Replacements in a nanobody designed against an Lrp/AsnC family transcriptional regulator

The target is an Lrp/AsnC family transcriptional regulator from Tateyamaria sp.

Target sequence: MSTCVFIQIRCRPGTTYKVAEEITLREIHSELYSTSGAYDLLMKLYVPADQDVGKFINEHLLDIDGIERSMTTMTFKVF

Starting nanobody, numbered sequentially along the chain: QVQLVESGGGLVQAGGSLRLSCAASGSNFSIYLMGWYRQAPGKQRELVAVIYRSGRIKYADSVEGRSTISSDNAKNTVYLQLSSLKPEDTAVYYCNAHIRLNPPSNEVYRYWGQGTQVTVSS

In silico complex, binder last:
């Protein structure tokens, strides 16, 4: 059983493609998009229901150089 | 607001040691990870060490075996013990943290300290 989570990522100017490449190499995401607006990337991922989403982000995402801001949206129900 | 305040830099002879510290101050925040970077004159900033909230640690190859990172989570403080220092370790050392502010915010921001100078004389 997994929780679907969306993460928006703001990157340091000039680093967005490098950050996207690193996310891909780590095989973190289900889907990864570049976006307009306040953030540069939108990532969809599944976290096992028995794992802490905050710990997952801490351990697997935030140490990528270039990430300056992130916002996590938890989901509860699919309609 | 959150501020990162570094201390412990200075002048030391080759082979010597220094202990750097960085404290996060403010209210209503959570730290996801803290670490140290350094920048020598004319060079790009490079990772030195990262400590995760779980206690897991990652070191850059250039300092492995000569540095020890630790944290006091109760004081929101990270330490970097540098030993067997070489002139090439001369740099400004920057504290770095990824911090979530004030619930119910879901945003995590990257913060930097002002830097502390480490100078290793030959």
């Amino acid at each position: 059983m997994s929780t679907c989570v969306f993460i928006q990522i703001r990157c340091r100017p000039g680093t967005t493609y490098k950050v996207a490449e690193e996310i891909t190499l780590r095989e973190i995401h289900s889907e990864l998009y570049s976006t307009s607006g306040a953030y540069d990337l939108l990532m969809k991922l599944y976290v096992p229901a028995d794992q802490d989403v905050g710990k997952f982000i801490n351990e697997h995402l935030l140490d990528i150089d270039g990430i300056e801001r992130s916002m996590t949206t938890m989901t509860f129900k699919v309609f | 607001q959150v501020q990162l305040v570094e201390s412990g830099g200075g002048l030391v002879q080759a082979g010597g040691s220094l202990r750097l510290s960085c404290a996060a101050s403010g209210s209503n925040f959570s730290i996801y990870l803290m670490g140290w970077y350094r920048q020598a004159p004319g060079k790009q900033r490079e990772l030195v060490a990262v400590i995760y909230r779980s206690g897991r640690i990652k070191y850059a190859d250039s300092v492995e075996g000569r540095s020890t990172i630790s944290s006091d989570n109760a004081k929101n403080t990270v330490y970097l013990q540098l030993s067997s220092l070489k002139p090439e370790d001369t740099a400004v050392y920057y504290c770095n943290a990824h911090i979530r502010l004030n619930p119910p915010s879901n945003e995590v921001y990257r913060y930097w300290g002002q830097g502390t100078q480490v100078t290793v004389s030959s």

All structures and effects on binding described here are computed predictions, not measurements.

(1) As a result of Y52S, predicted affinity toward the target is lost. In CDR2 of the parent sequence, Y52 lies against target helix residues N58 and E59 and hydrogen-bonds to target D63. The mutant cannot be placed reliably. Serine probably lacks both the breadth to cover the helix and the reach to meet D63.

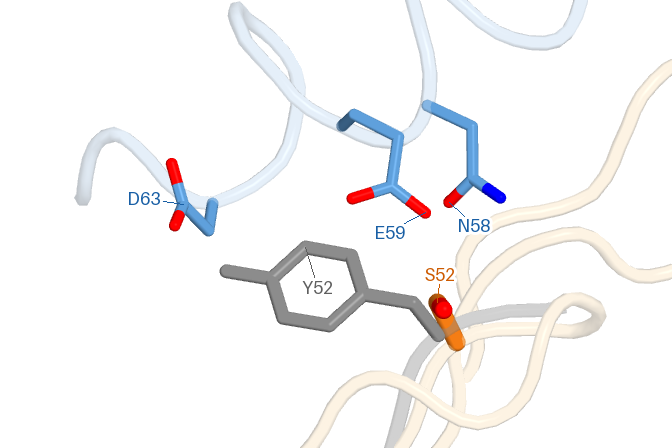
Y52S laid onto the parent's pose near target N58, E59 and D63, with the old side chain gray, the new one orange and target residues blue. Each close-up shows one of several predicted models, with close polar atoms joined by dashes; the discussion ignores those that don't recur across predictions.

(2) What L33Q/S54M does to predicted binding is weaken it. L33 in CDR1 rests against target L62 and D63, while S54 in CDR2 hydrogen-bonds to target E59. Glutamine makes the first contact more polar and methionine removes the hydroxyl from the second. No dependable pose emerges, and either replacement could be responsible.

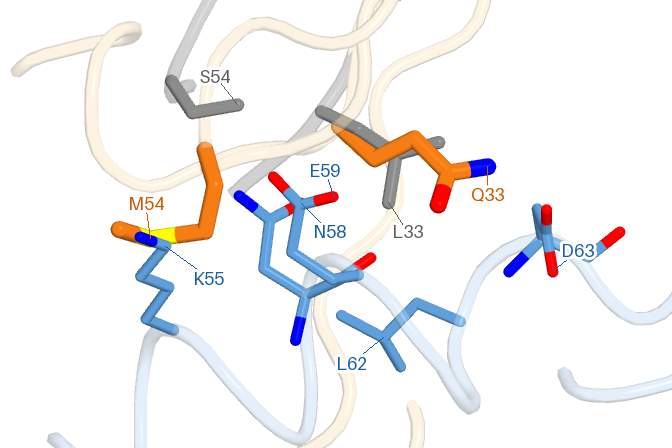
L33Q/S54M laid onto the parent's pose near target K55, N58, E59, L62 and D63.

(3) Judged against the parent sequence, the L33R/E107D mutant's modelled hold on the target is looser. E107 in CDR3 hydrogen-bonds to target Y39 and touches target M71. The shorter aspartate may fall short of them, while arginine at 33 brings a charge beside the nonpolar target L62. The mutant's placement is too uncertain to test either idea.

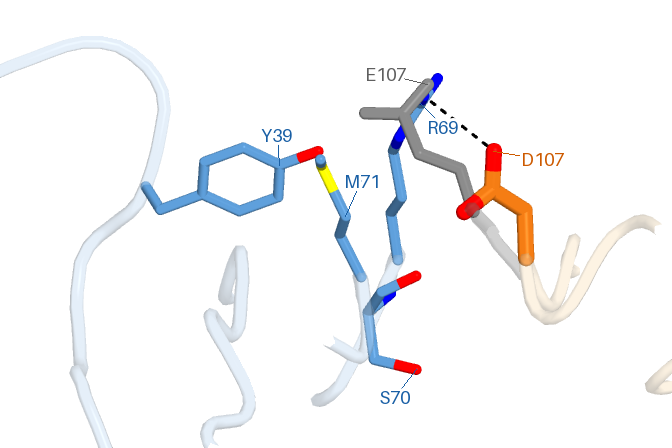
E107D with target Y39, R69, S70 and M71.

(4) The binder carrying Y109N is predicted to outperform the parent sequence in binding the target. Asparagine at this CDR3 position lies against target R69, as tyrosine does, and the binder's E107 now touches R69 too. The smaller side chain may let the loop settle differently against the target strand in this background. Y109N is carried forward.

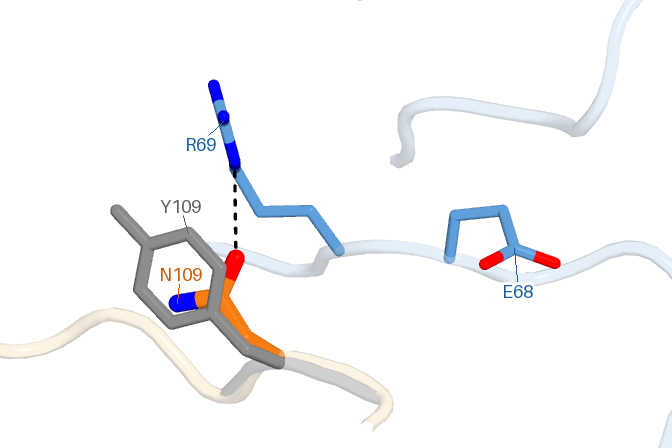
Y109N with target E68 and R69.

(5) With Y52I/R56V, much predicted affinity is lost. The parent's Y52 covers target N58, E59 and D63, and its R56, also in CDR2, forms a salt bridge with E59 and a hydrogen bond to that residue's backbone. The mutant has no well-defined binding position. Two branched, nonpolar side chains presumably cannot supply the polar bonds made to this acidic patch.

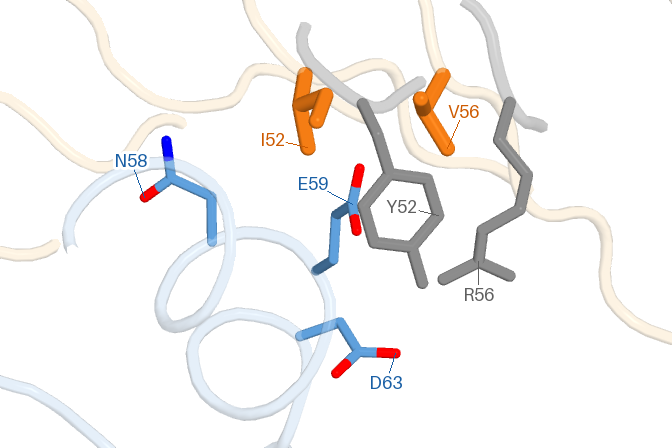
Y52I/R56V with target N58, E59 and D63.

(6) Y32F/R110Y greatly weakens modelled binding. Y32 in CDR1 touches target G54 and L62 and bonds to target N58 through its backbone. R110 in CDR3, although close to the like-charged target R12, forms salt bridges with target D65 and E68 and pairs with the E68 backbone. The mutant cannot be docked with confidence. Phenylalanine removes only a hydroxyl, so losing the arginine is the likelier cause, though it is not tested alone.

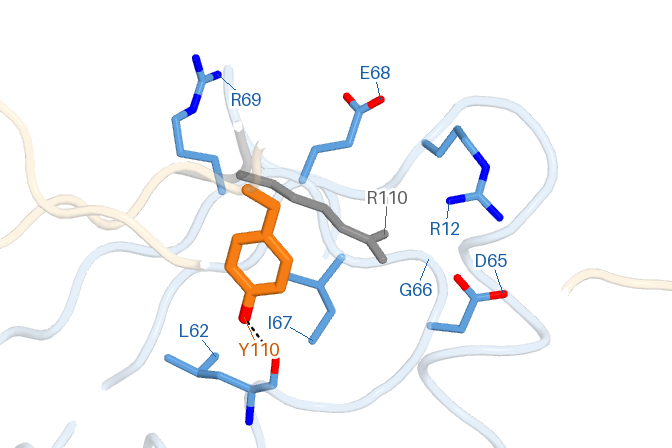
R110Y with target R12, L62 and D65 through R69.

(7) Relative to the parent sequence, the predicted hold of L33Y/Y52D is far looser. The parent's L33 and Y52 both meet target D63, with L33 also touching target L62. No reliable complex is obtained for the mutant. Aspartate at 52 would bring negative charge toward target E59 and D63, and tyrosine may crowd position 33.

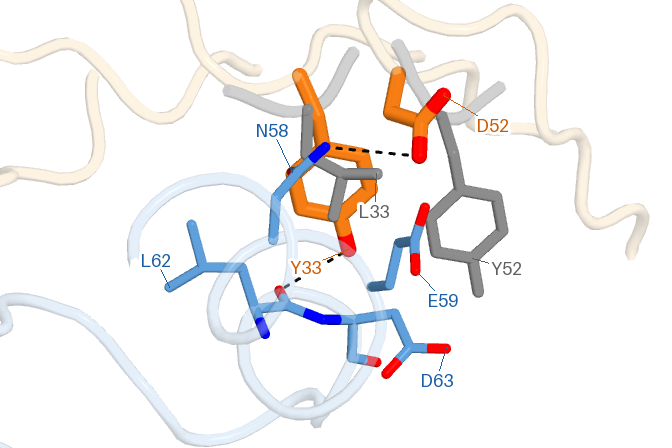
L33Y/Y52D with target N58, E59, L62 and D63.

(8) The Y32E/R53S mutant outperforms the parent sequence in computed binding. E32 gives up the tyrosine's contacts with target G54 and L62, but keeps the backbone bond to target N58 and adds a side-chain bond to it. In CDR2, R53 only grazes N58, whereas S53 hydrogen-bonds to it. The binder's N106 gains backbone pairing with target T72, while its R56 loses its bonds to target E59. A better polar fit around N58 may explain the gain, which cannot be assigned to one replacement. Both are carried forward.

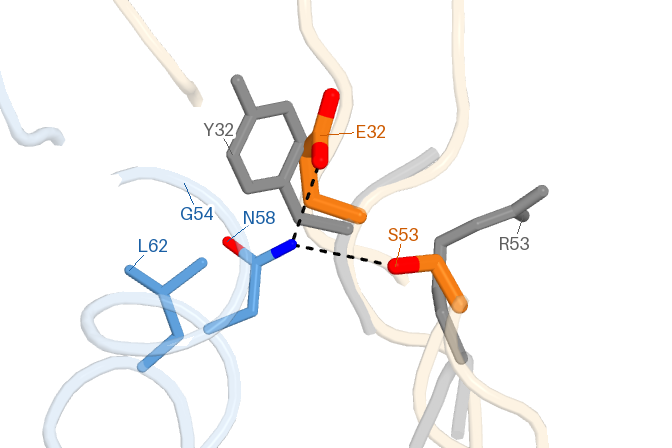
Y32E/R53S with target G54, N58 and L62.

(9) As a result of N28S/H98N, predicted affinity is neither gained nor lost. Position 28 makes no lasting target contact with either residue. In CDR3, N98 keeps the histidine's hydrogen bond to the target L62 backbone but no longer rests against that residue. The binder's V108 now touches L62, and its R110 bonds to the backbone of target L62 and I64. These gains may be offset by contacts lost between binder E32, L33 and N106 and target N58, L62 and M71, respectively. The parent sequence is retained.

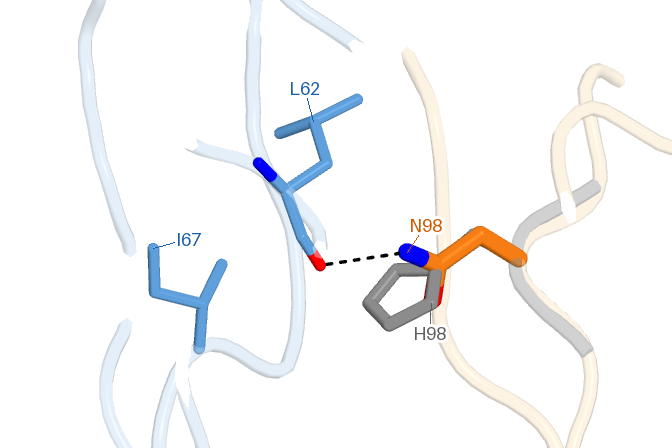
H98N with target L62 and I67.

(10) What K58V/R110H does to predicted binding is weaken it severely. The binder's K58, in CDR2, forms a salt bridge with target D63 despite lying near target R26, and its R110 does likewise with target D65 and E68. The mutant finds no trustworthy pose. Valine is neutral and histidine largely so, which suggests that this acidic stretch needs long, positively charged partners.

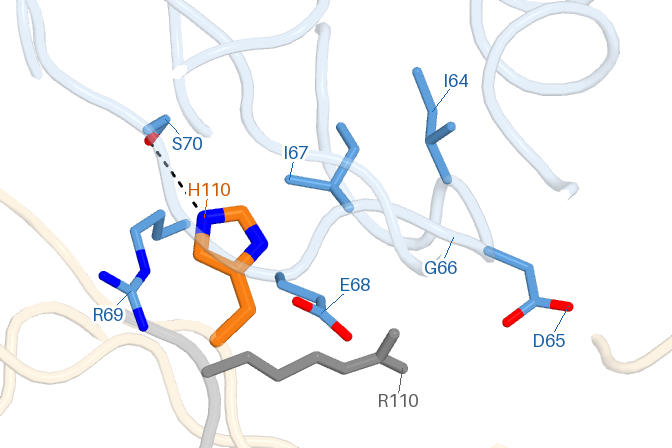
R110H with target I64 through S70.

(11) Judged against the parent sequence, the modelled hold of S54Q/N106Q is neither firmer nor looser. Q54 trades the serine's hydrogen bond to target E59 for contact with target K55. In CDR3, Q106 reproduces the asparagine's contact with target M71 and its backbone and side-chain bonds to the target T72 backbone. A longer amide thus appears to be tolerated here. Neither replacement is kept.

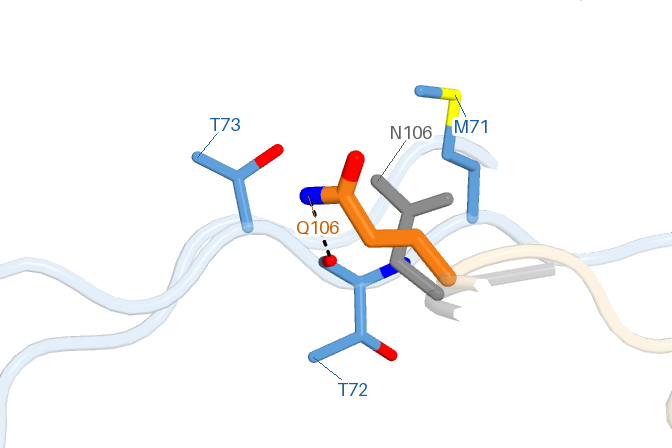
N106Q with target M71, T72 and T73.

(12) The binder carrying Y52H/V108L is predicted to underperform the parent sequence. H52 hydrogen-bonds to target N58 and still touches target D63, but lacks the tyrosine's bond to D63 and its contact with target E59. L108 in CDR3 preserves the valine's backbone pairing with target S70 and reaches target L62, as the binder's E32 now does. The smaller ring at 52 is the more plausible source of the loss, given the Y52S result.

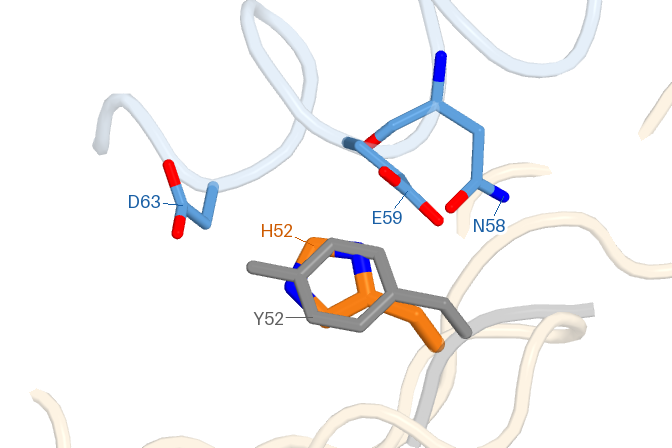
Y52H with target N58, E59 and D63.

(13) Through H98N/N109Y, predicted affinity is gained. N98 keeps the bond to the target L62 backbone while giving up the histidine's packing, and the restored Y109 lies against target R69. The surrounding shifts repeat those of mutant 9: binder V108 meets L62, binder R110 bonds to the backbone of L62 and I64, and binder E32, L33 and N106 lose the same contacts. The contacts therefore do not explain the different outcome. Since Y109N helps in mutant 4, the preference at 109 may depend on the surrounding sequence. Both replacements are carried forward.

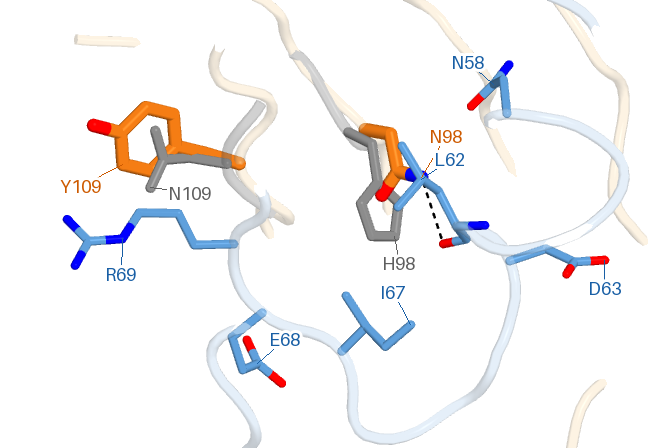
H98N/N109Y with target N58, L62, D63, I67, E68 and R69.

(14) Y52R sharply weakens computed binding. Arginine still lies along target N58 and E59, hydrogen-bonds to both and forms a salt bridge with target D63. The binder's E32 gains contacts with target N58 and L62 and its R56 regains the salt bridge with E59, while its S54 loses target K55 and E59. These contacts do not account for so large a drop. The rigid tyrosine ring may provide a fit that a flexible charged chain cannot.

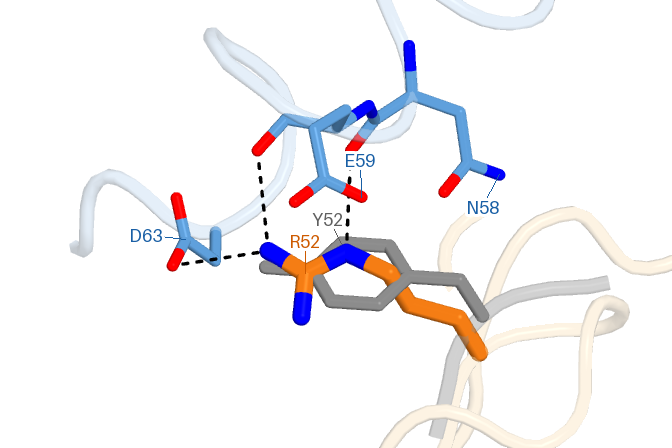
Y52R with target N58, E59 and D63.

(15) Compared with the parent sequence, the I57K/N106P mutant's predicted hold is looser. Position 57 in CDR2 has no stable target contact before or after. P106 touches target M71 and retains backbone pairing with target T72, but loses the asparagine's side-chain bond to the T72 backbone. That loss, or proline's rigidity, may be the cause, although I57K could contribute indirectly.

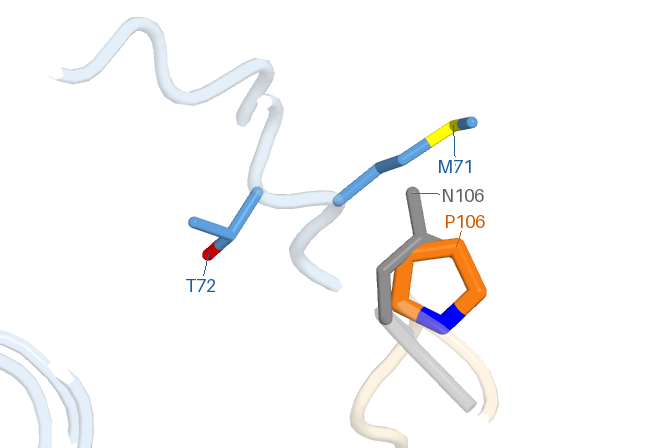
N106P with target M71 and T72.

(16) The S30V/N102T mutant underperforms the parent sequence in modelled binding. Neither position 30 in CDR1 nor position 102 in CDR3 touches the target consistently, with the old residues or the new. Contacts offer no explanation, though both new side chains are β-branched and might alter loop shape.

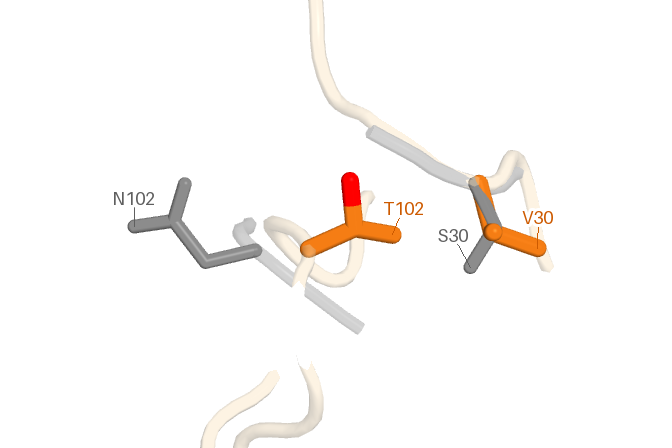
S30V/N102T, with no target residue close enough to be drawn.

(17) As a result of S30V/N106P, predicted affinity is lost. V30 again stays clear of the target, and P106 again exchanges the side-chain bond to target T72 for contact with target M71. Each replacement has now appeared with different partners in weaker mutants, which casts doubt on both without isolating either.

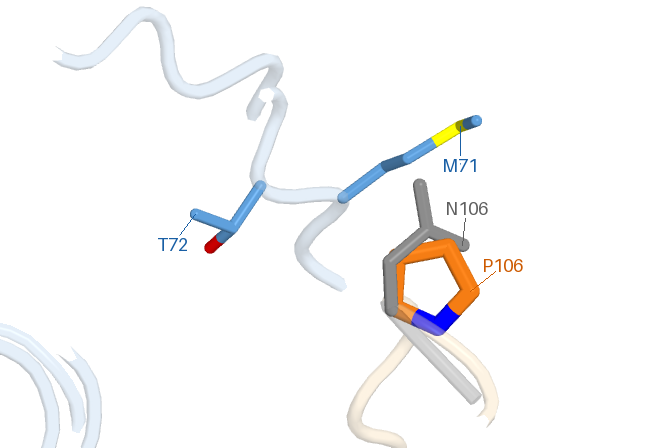
N106P with target M71 and T72.

(18) What E32H/R110Y does to predicted binding is weaken it greatly. In this parent, E32 bonds to target N58 only through its backbone, which histidine could in principle do too. R110 bonds to the backbone of target L62 and I64, lies against target D63 and E68, and pairs with the E68 backbone. The mutant's position is unresolved. As in mutants 6 and 10, a ring at 110 probably cannot substitute for arginine's reach and hydrogen-bond donors.

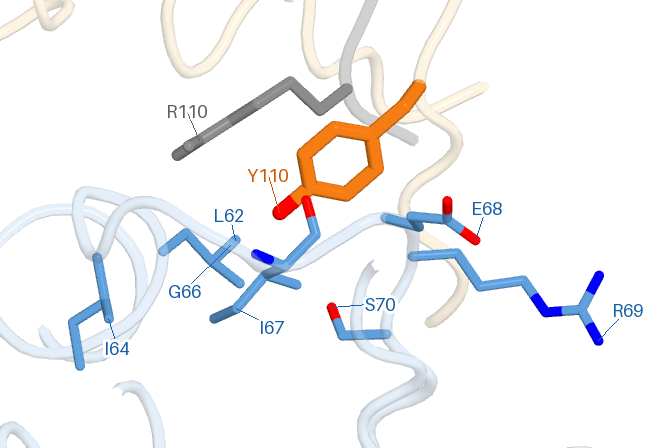
R110Y with target L62, I64 and G66 through S70.

(19) Judged against the parent sequence, the expected hold of E107Y/V108S is looser. Y107 still touches target M71 but loses the bond to target Y39, and S108 keeps backbone pairing with target S70 but loses contact with target L62. The binder's E32 and N98 exchange their hydrogen bonds to target N58 and L62 for simple contact, and its L33 returns to L62. The added packing apparently fails to make up for the lost interactions.

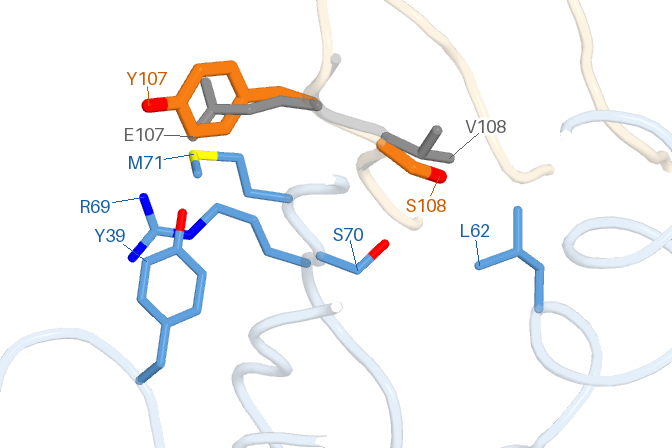
E107Y/V108S with target Y39, L62, R69, S70 and M71.

The best design overall is mutant 13, which differs from the start by Y32E/R53S/H98N, position 109 having returned to tyrosine. It is predicted to bind far better than the starting nanobody, with a confidently modelled interface.

Final sequence: QVQLVESGGGLVQAGGSLRLSCAASGSNFSIELMGWYRQAPGKQRELVAVIYSSGRIKYADSVEGRSTISSDNAKNTVYLQLSSLKPEDTAVYYCNANIRLNPPSNEVYRYWGQGTQVTVSS

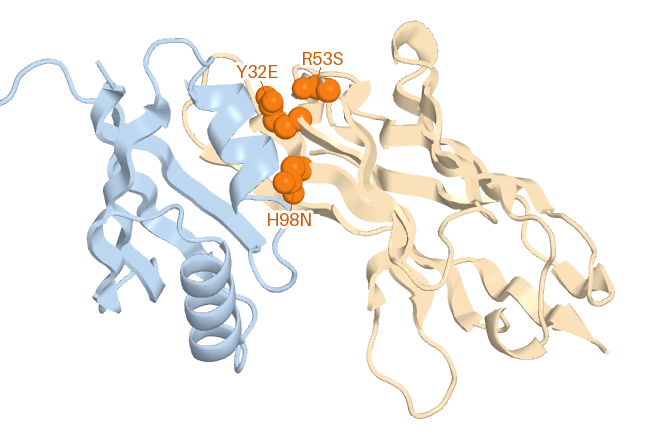
The final complex, with the target pale blue, the binder pale orange and side chains that differ from the start as orange spheres.

At the target helix bearing N58 and E59, the predictions favor tyrosine at binder position 52, covering both residues and hydrogen-bonding to target D63. Serine and arginine each fare worse alone, as do histidine, isoleucine and aspartate in pairs. Nearby, glutamate at 32 with serine at 53 is preferred to the original bulky pair, and L33 is best retained, although its replacements are never isolated.

At the acidic target loop, the predictions favor long basic side chains: binder K58 pairs with D63, framework R45 pairs with D65, and R110 donates hydrogen bonds to the loop backbone. Every mutant with a ring at 110 fares far worse, always alongside a second replacement. Asparagine at binder position 98, together with tyrosine at 109, suits the region from target L62 to R69.

Along the target strand, the predictions favor a CDR3 whose positions 106, 108 and 110 pair with the backbone of target T72, S70 and E68. The preferred side chains are an amide at 106, glutamate at 107 to reach target Y39, and valine at 108 against target L62. They argue against losing Y52 or R110 and, less firmly, against proline at 106 or valine at 30. Added contacts alone are no assurance of better predicted binding.